The target is a helicase from Bacteroidota, possibly just one domain of the protein. The site takes in an exposed strand edge, a neighbouring hydrophobic patch, and nearby helices and loops rich in charged residues.

Target sequence: MQIQIFNIPLTDTGEALSEMNRFMTGRKVLEVEQRFFQNEKGGGWSFCVRYLPDVTQSGATGSRAKVDYKQVLTESQFAVFSRLREIRKALANEDGVPAYAVFTDEELAGICRLAELTEKSLATLPGIGEKKIIRYGKSMLKRYHTDNNNHTAQADEIQIGGQG

The starting binder is an 88-residue miniprotein: SLYYEAEAFVKEVFNVTIKEGIAIKLKGKDALYFLTDDNIVRLFIKNGDSNTIFNSEDNYDSLDEFLEDVKYSDDARDFIEYALSKLQ

All structures here are models, and the effect of each sequence change is inferred from a prediction of the interface rather than measured.

At the start, the binder's fourth strand pairs with target residues Leu30 to Gln34. Its first helix lays Phe9, Val13 and Phe14 against a target patch that includes Met20, Met24, Val32 and Phe47. Each design is compared with the parent sequence, meaning the best one so far.

The first design has isoleucine in place of Asn55, on the binder's pairing strand, and predicted affinity is essentially unchanged. Asparagine hydrogen-bonds to the backbone of target Val29, whereas isoleucine packs against Val29 and Leu30. The backbone pairing with Leu30 survives, so this looks like an even trade of a polar contact for a nonpolar one.

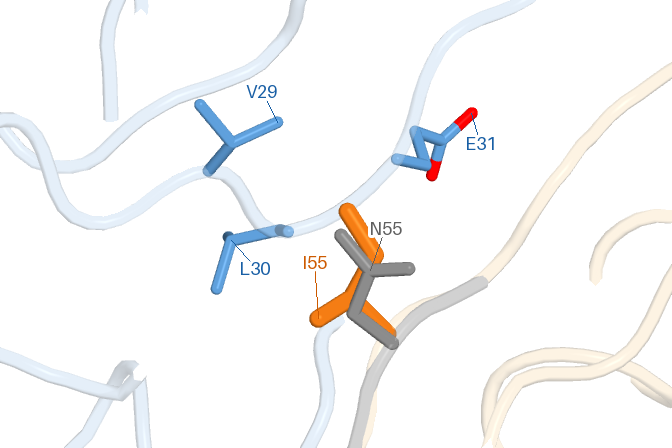
Isoleucine (orange) in place of Asn55 (gray), with target Val29, Leu30 and Glu31 (blue). These views use one predicted model apiece and draw its polar contacts as dashes; the text goes by what most predictions agree on, which may be fewer bonds.

Tryptophan in place of Ser56, in the binder loop just after that strand, gives a large predicted loss. Serine only grazes target Lys28, and the variant cannot be placed reliably on the target. The loop may not accommodate so large a ring, though the contacts cannot confirm that.

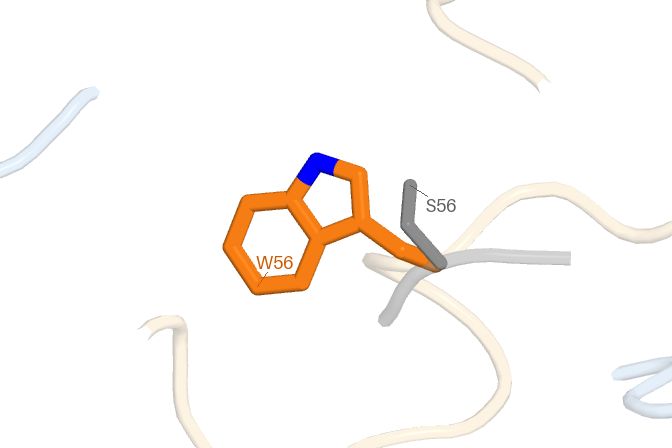
Tryptophan in place of Ser56, overlaid on the parent's pose, with no target residue near enough to show.

With tyrosine in place of Asp38, in another binder loop, the design scores far below the parent sequence. The aspartate has no consistent target contact, and the variant's binding mode is uncertain. No lost contact explains this; perhaps the aspartate supports the binder's own loop shape.

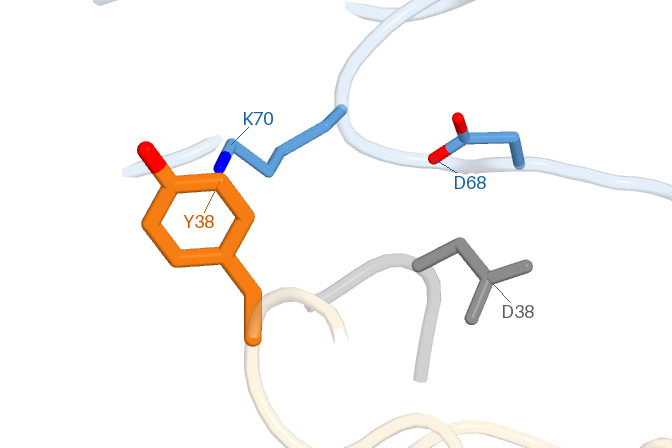
Tyrosine in place of Asp38, overlaid on the parent's pose near target Asp68 and Lys70.

Leucine in place of Ile53, within the binder's pairing strand, makes no real difference to predicted affinity. The binder shifts, but both residues make the same backbone hydrogen bond with target Val32, which probably explains the tolerance.

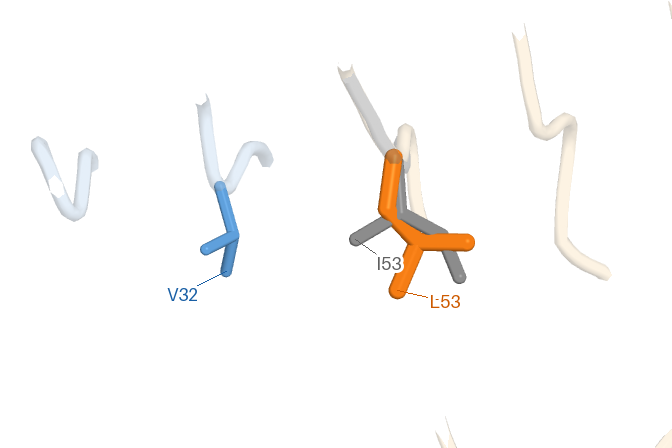
Leucine in place of Ile53, beside target Val32.

Putting tryptophan in place of Asn51, on the same strand, is expected to reduce affinity. Asparagine holds target Gln34 through both backbone and side chain, while the variant has no dependable modelled position. A bulky indole plausibly cannot reproduce that compact polar fit.

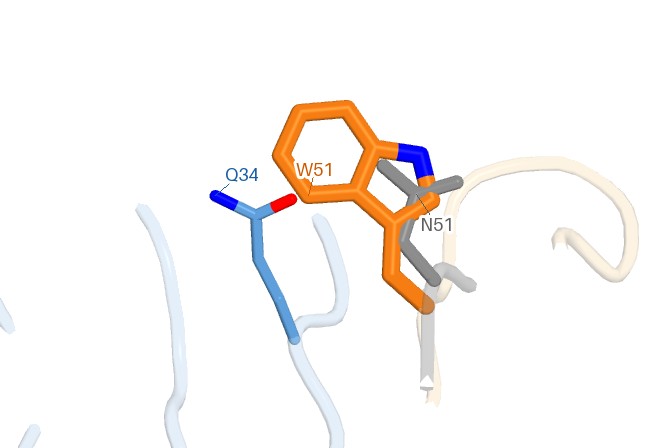
Tryptophan in place of Asn51, overlaid on the parent's pose beside target Gln34.

Arginine in place of Lys86, in the binder's third helix, brings a predicted gain. Both residues form a salt bridge with target Glu31 while sitting near the like-charged target Arg50. Arginine also packs against Arg50, something its flat guanidinium group may favor despite the charge. The binder shifts too, and its Asp74 pairs with target Arg85, although that pair also appears in the earlier neutral designs. This design becomes the parent sequence.

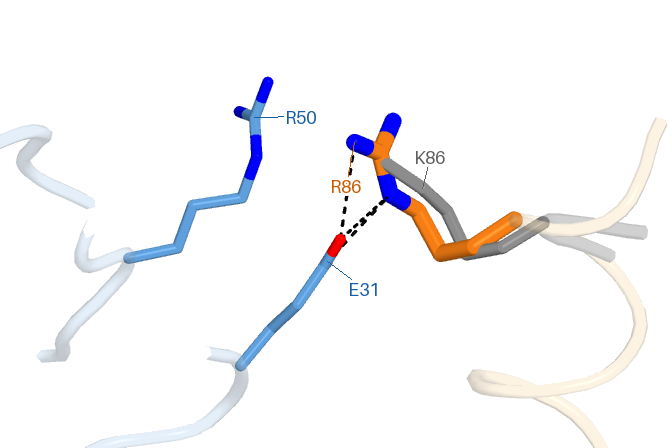
Arginine in place of Lys86, with target Glu31 and Arg50.

With histidine in place of the binder's new Arg86, predicted affinity decreases. Histidine hardly reaches target Glu31, and both the salt bridge and the packing on target Arg50 disappear. Taken with lysine and arginine, this suggests the position needs length and a dependable positive charge.

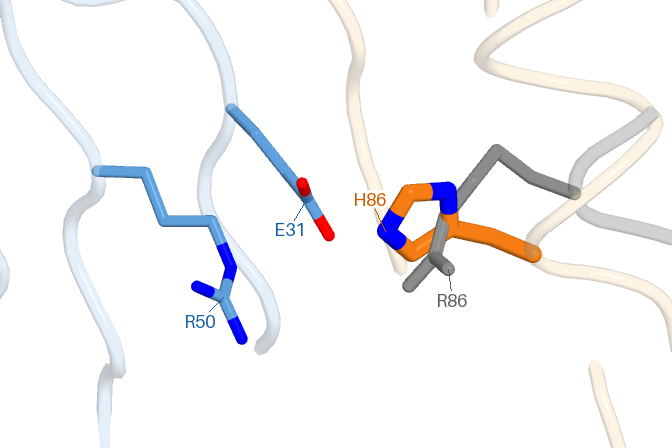
Histidine in place of Arg86, with target Glu31 and Arg50.

Glutamate in place of Asp74, also in the binder's third helix, scores level with the parent sequence. The longer acid keeps the salt bridge to target Arg85, adds one to Arg88 and no longer sits close to the like-charged Asp105. That sounds favorable, but it brings no predicted benefit, so aspartate stays.

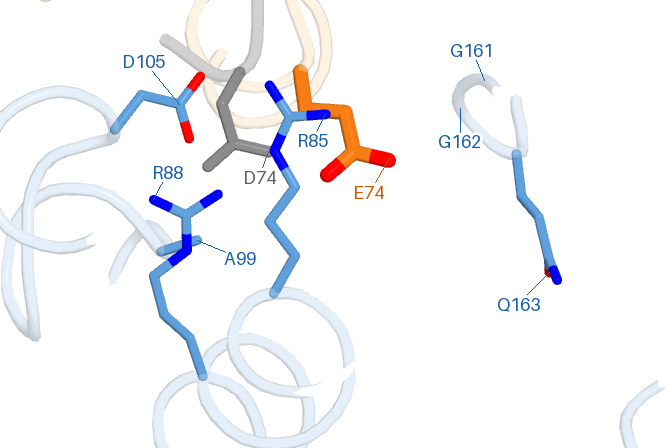
Glutamate in place of Asp74, with target residues including Arg85, Arg88, Ala99 and Asp105.

Predicted affinity holds steady with tyrosine in place of Glu65, in the binder's second helix. The glutamate has no stable target contact in this parent, and tyrosine merely brushes target Lys66. The binder moves and its Asp74 lets go of target Arg85, suggesting that this pair is not decisive alone.

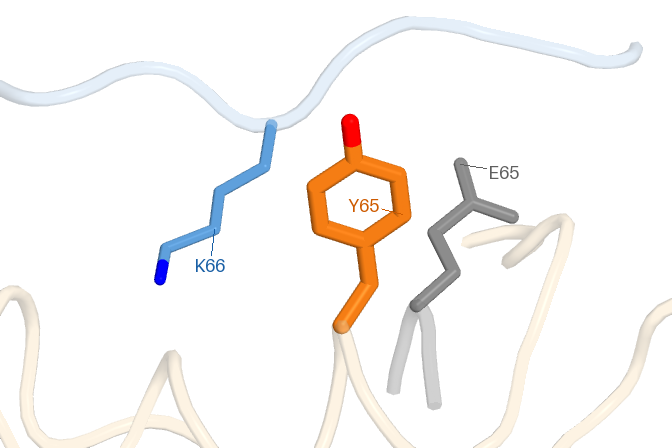
Tyrosine in place of Glu65, near target Lys66.

Back on the binder's pairing strand, valine in place of Asn55 produces neither a predicted gain nor a loss. The hydrogen bond to target Val29 goes, the backbone pairing with Leu30 remains, and a backbone bond to target Tyr100 appears. As with isoleucine, the main chain seems to matter more than the side chain.

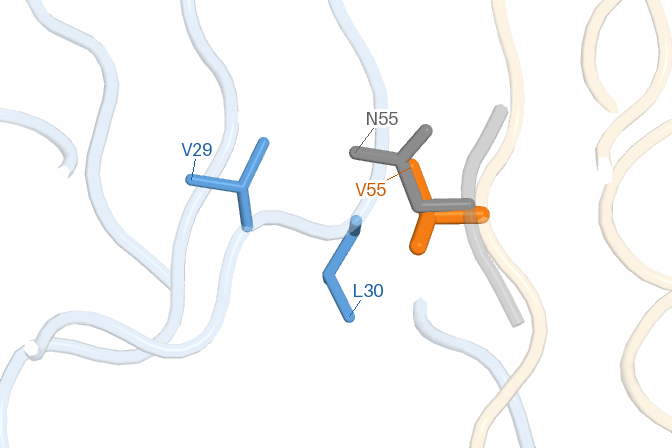
Valine in place of Asn55, beside target Val29 and Leu30.

Serine in place of Thr17, in a binder loop, is expected to enhance affinity. Neither residue makes lasting contact with the target, so local contacts offer no explanation. Elsewhere, binder Asp75 now packs against target Tyr100 and Thr104, which may reflect an indirect effect. The serine joins Arg86 in the parent sequence.

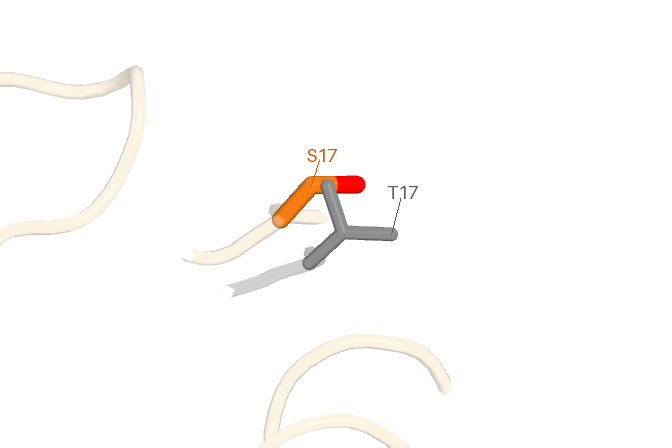
Serine in place of Thr17, with no target residue near enough to show.

Predicted affinity decreases sharply with tryptophan in place of Tyr82, in the binder's third helix. Tyrosine hydrogen-bonds to target Glu31 and rests on target Gly96, Val97 and Pro98. Tryptophan keeps Gly96 and Val97 and reaches Leu30, but loses Pro98 and the hydrogen bond. The phenol ring seems suited to bridging the target's strand and loop in a way the larger ring is not.

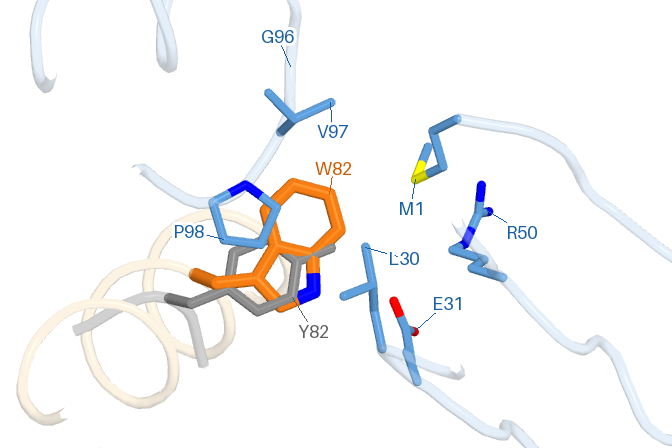
Tryptophan in place of Tyr82, with target residues including Leu30, Glu31, Gly96, Val97 and Pro98.

The design with leucine in place of Glu12, in the binder's first helix, scores below the parent sequence. Leucine keeps the packing on target Leu17 and adds Phe47, so the local contacts do not account for the drop. Contacts with target Tyr100, Thr104 and Asp105 are lost elsewhere, perhaps outweighing the extra hydrophobic packing.

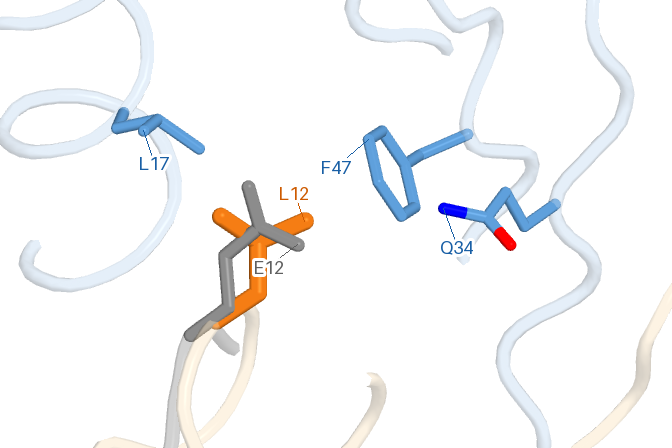
Leucine in place of Glu12, with target Leu17, Gln34 and Phe47.

Glutamate in place of Asp74 comes up again, now in the binder carrying Ser17, and predicted affinity increases. In this parent, aspartate forms salt bridges with target Arg85 and Arg88. Glutamate keeps only the Arg88 bridge, while still packing on Arg85 and hydrogen-bonding through the backbone to target Asp105. These contacts do not explain the gain, and the earlier neutral result suggests that it depends on context. The replacement is carried forward.

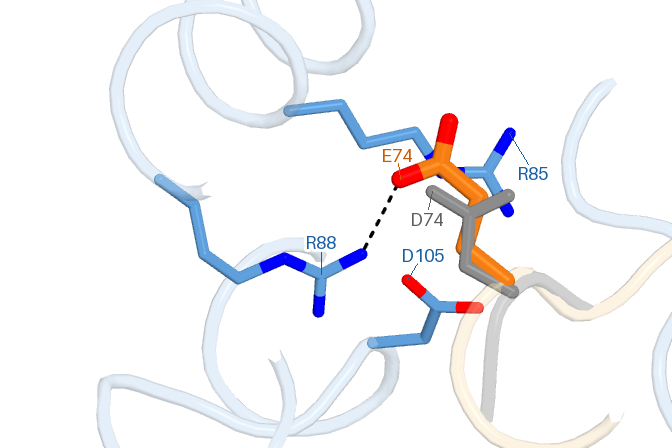
Glutamate in place of Asp74, with target Arg85, Arg88 and Asp105.

Valine in place of Asp58, in the loop after the binder's pairing strand, leads to a large predicted loss. Aspartate forms salt bridges with target Arg64 and Lys66, whereas valine makes only glancing contact with them. The neighbouring binder Asn59 also loses its backbone bond to Lys66. The negative charge probably anchors this loop against the target's basic one.

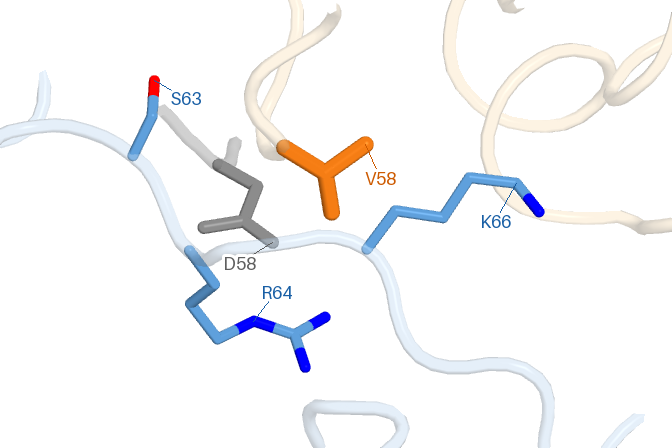
Valine in place of Asp58, with target Ser63, Arg64 and Lys66.

The best design overall combines Ser17, Glu74 and Arg86. It scores far above the starting binder, and its interface is modelled with confidence.

Final sequence: SLYYEAEAFVKEVFNVSIKEGIAIKLKGKDALYFLTDDNIVRLFIKNGDSNTIFNSEDNYDSLDEFLEDVKYSEDARDFIEYALSRLQ

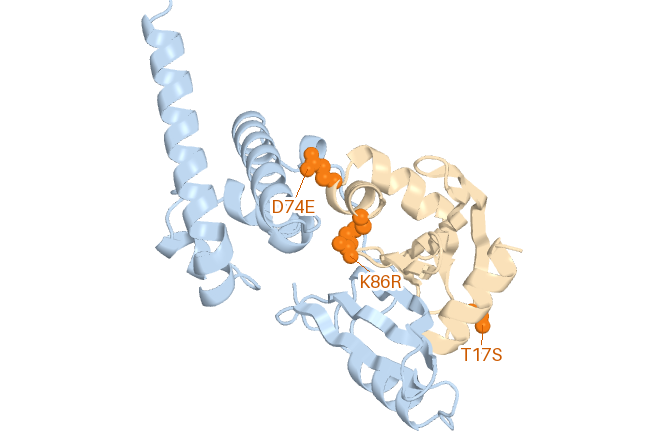
The final complex, with the target pale blue, the binder pale orange and the side chains that differ from the start as orange spheres.

For this target, the predictions favor a binder strand paired with target Leu30, Val32 and Gln34. Binder position 53 accepts isoleucine or leucine, and 55 accepts asparagine, isoleucine or valine, while 51 prefers asparagine to tryptophan. Binder Phe9, Val13 and Phe14 cover the hydrophobic patch throughout, though no design varies them.

Around that core, the predictions favor well-placed polar and charged groups. Binder Tyr82 and Arg86 both engage target Glu31, and Asp58 pairs with target Arg64 and Lys66. The acids of the binder's third helix, including Glu74, face target Arg85, Arg88 and Lys89. Serine at binder position 17 helps for reasons the contacts leave open.

The models argue against removing the charge at binder positions 12, 58 or 86, and against tryptophan at 51, 56 or 82. They also disfavor tyrosine at 38, even though the aspartate there makes no regular contact with the target.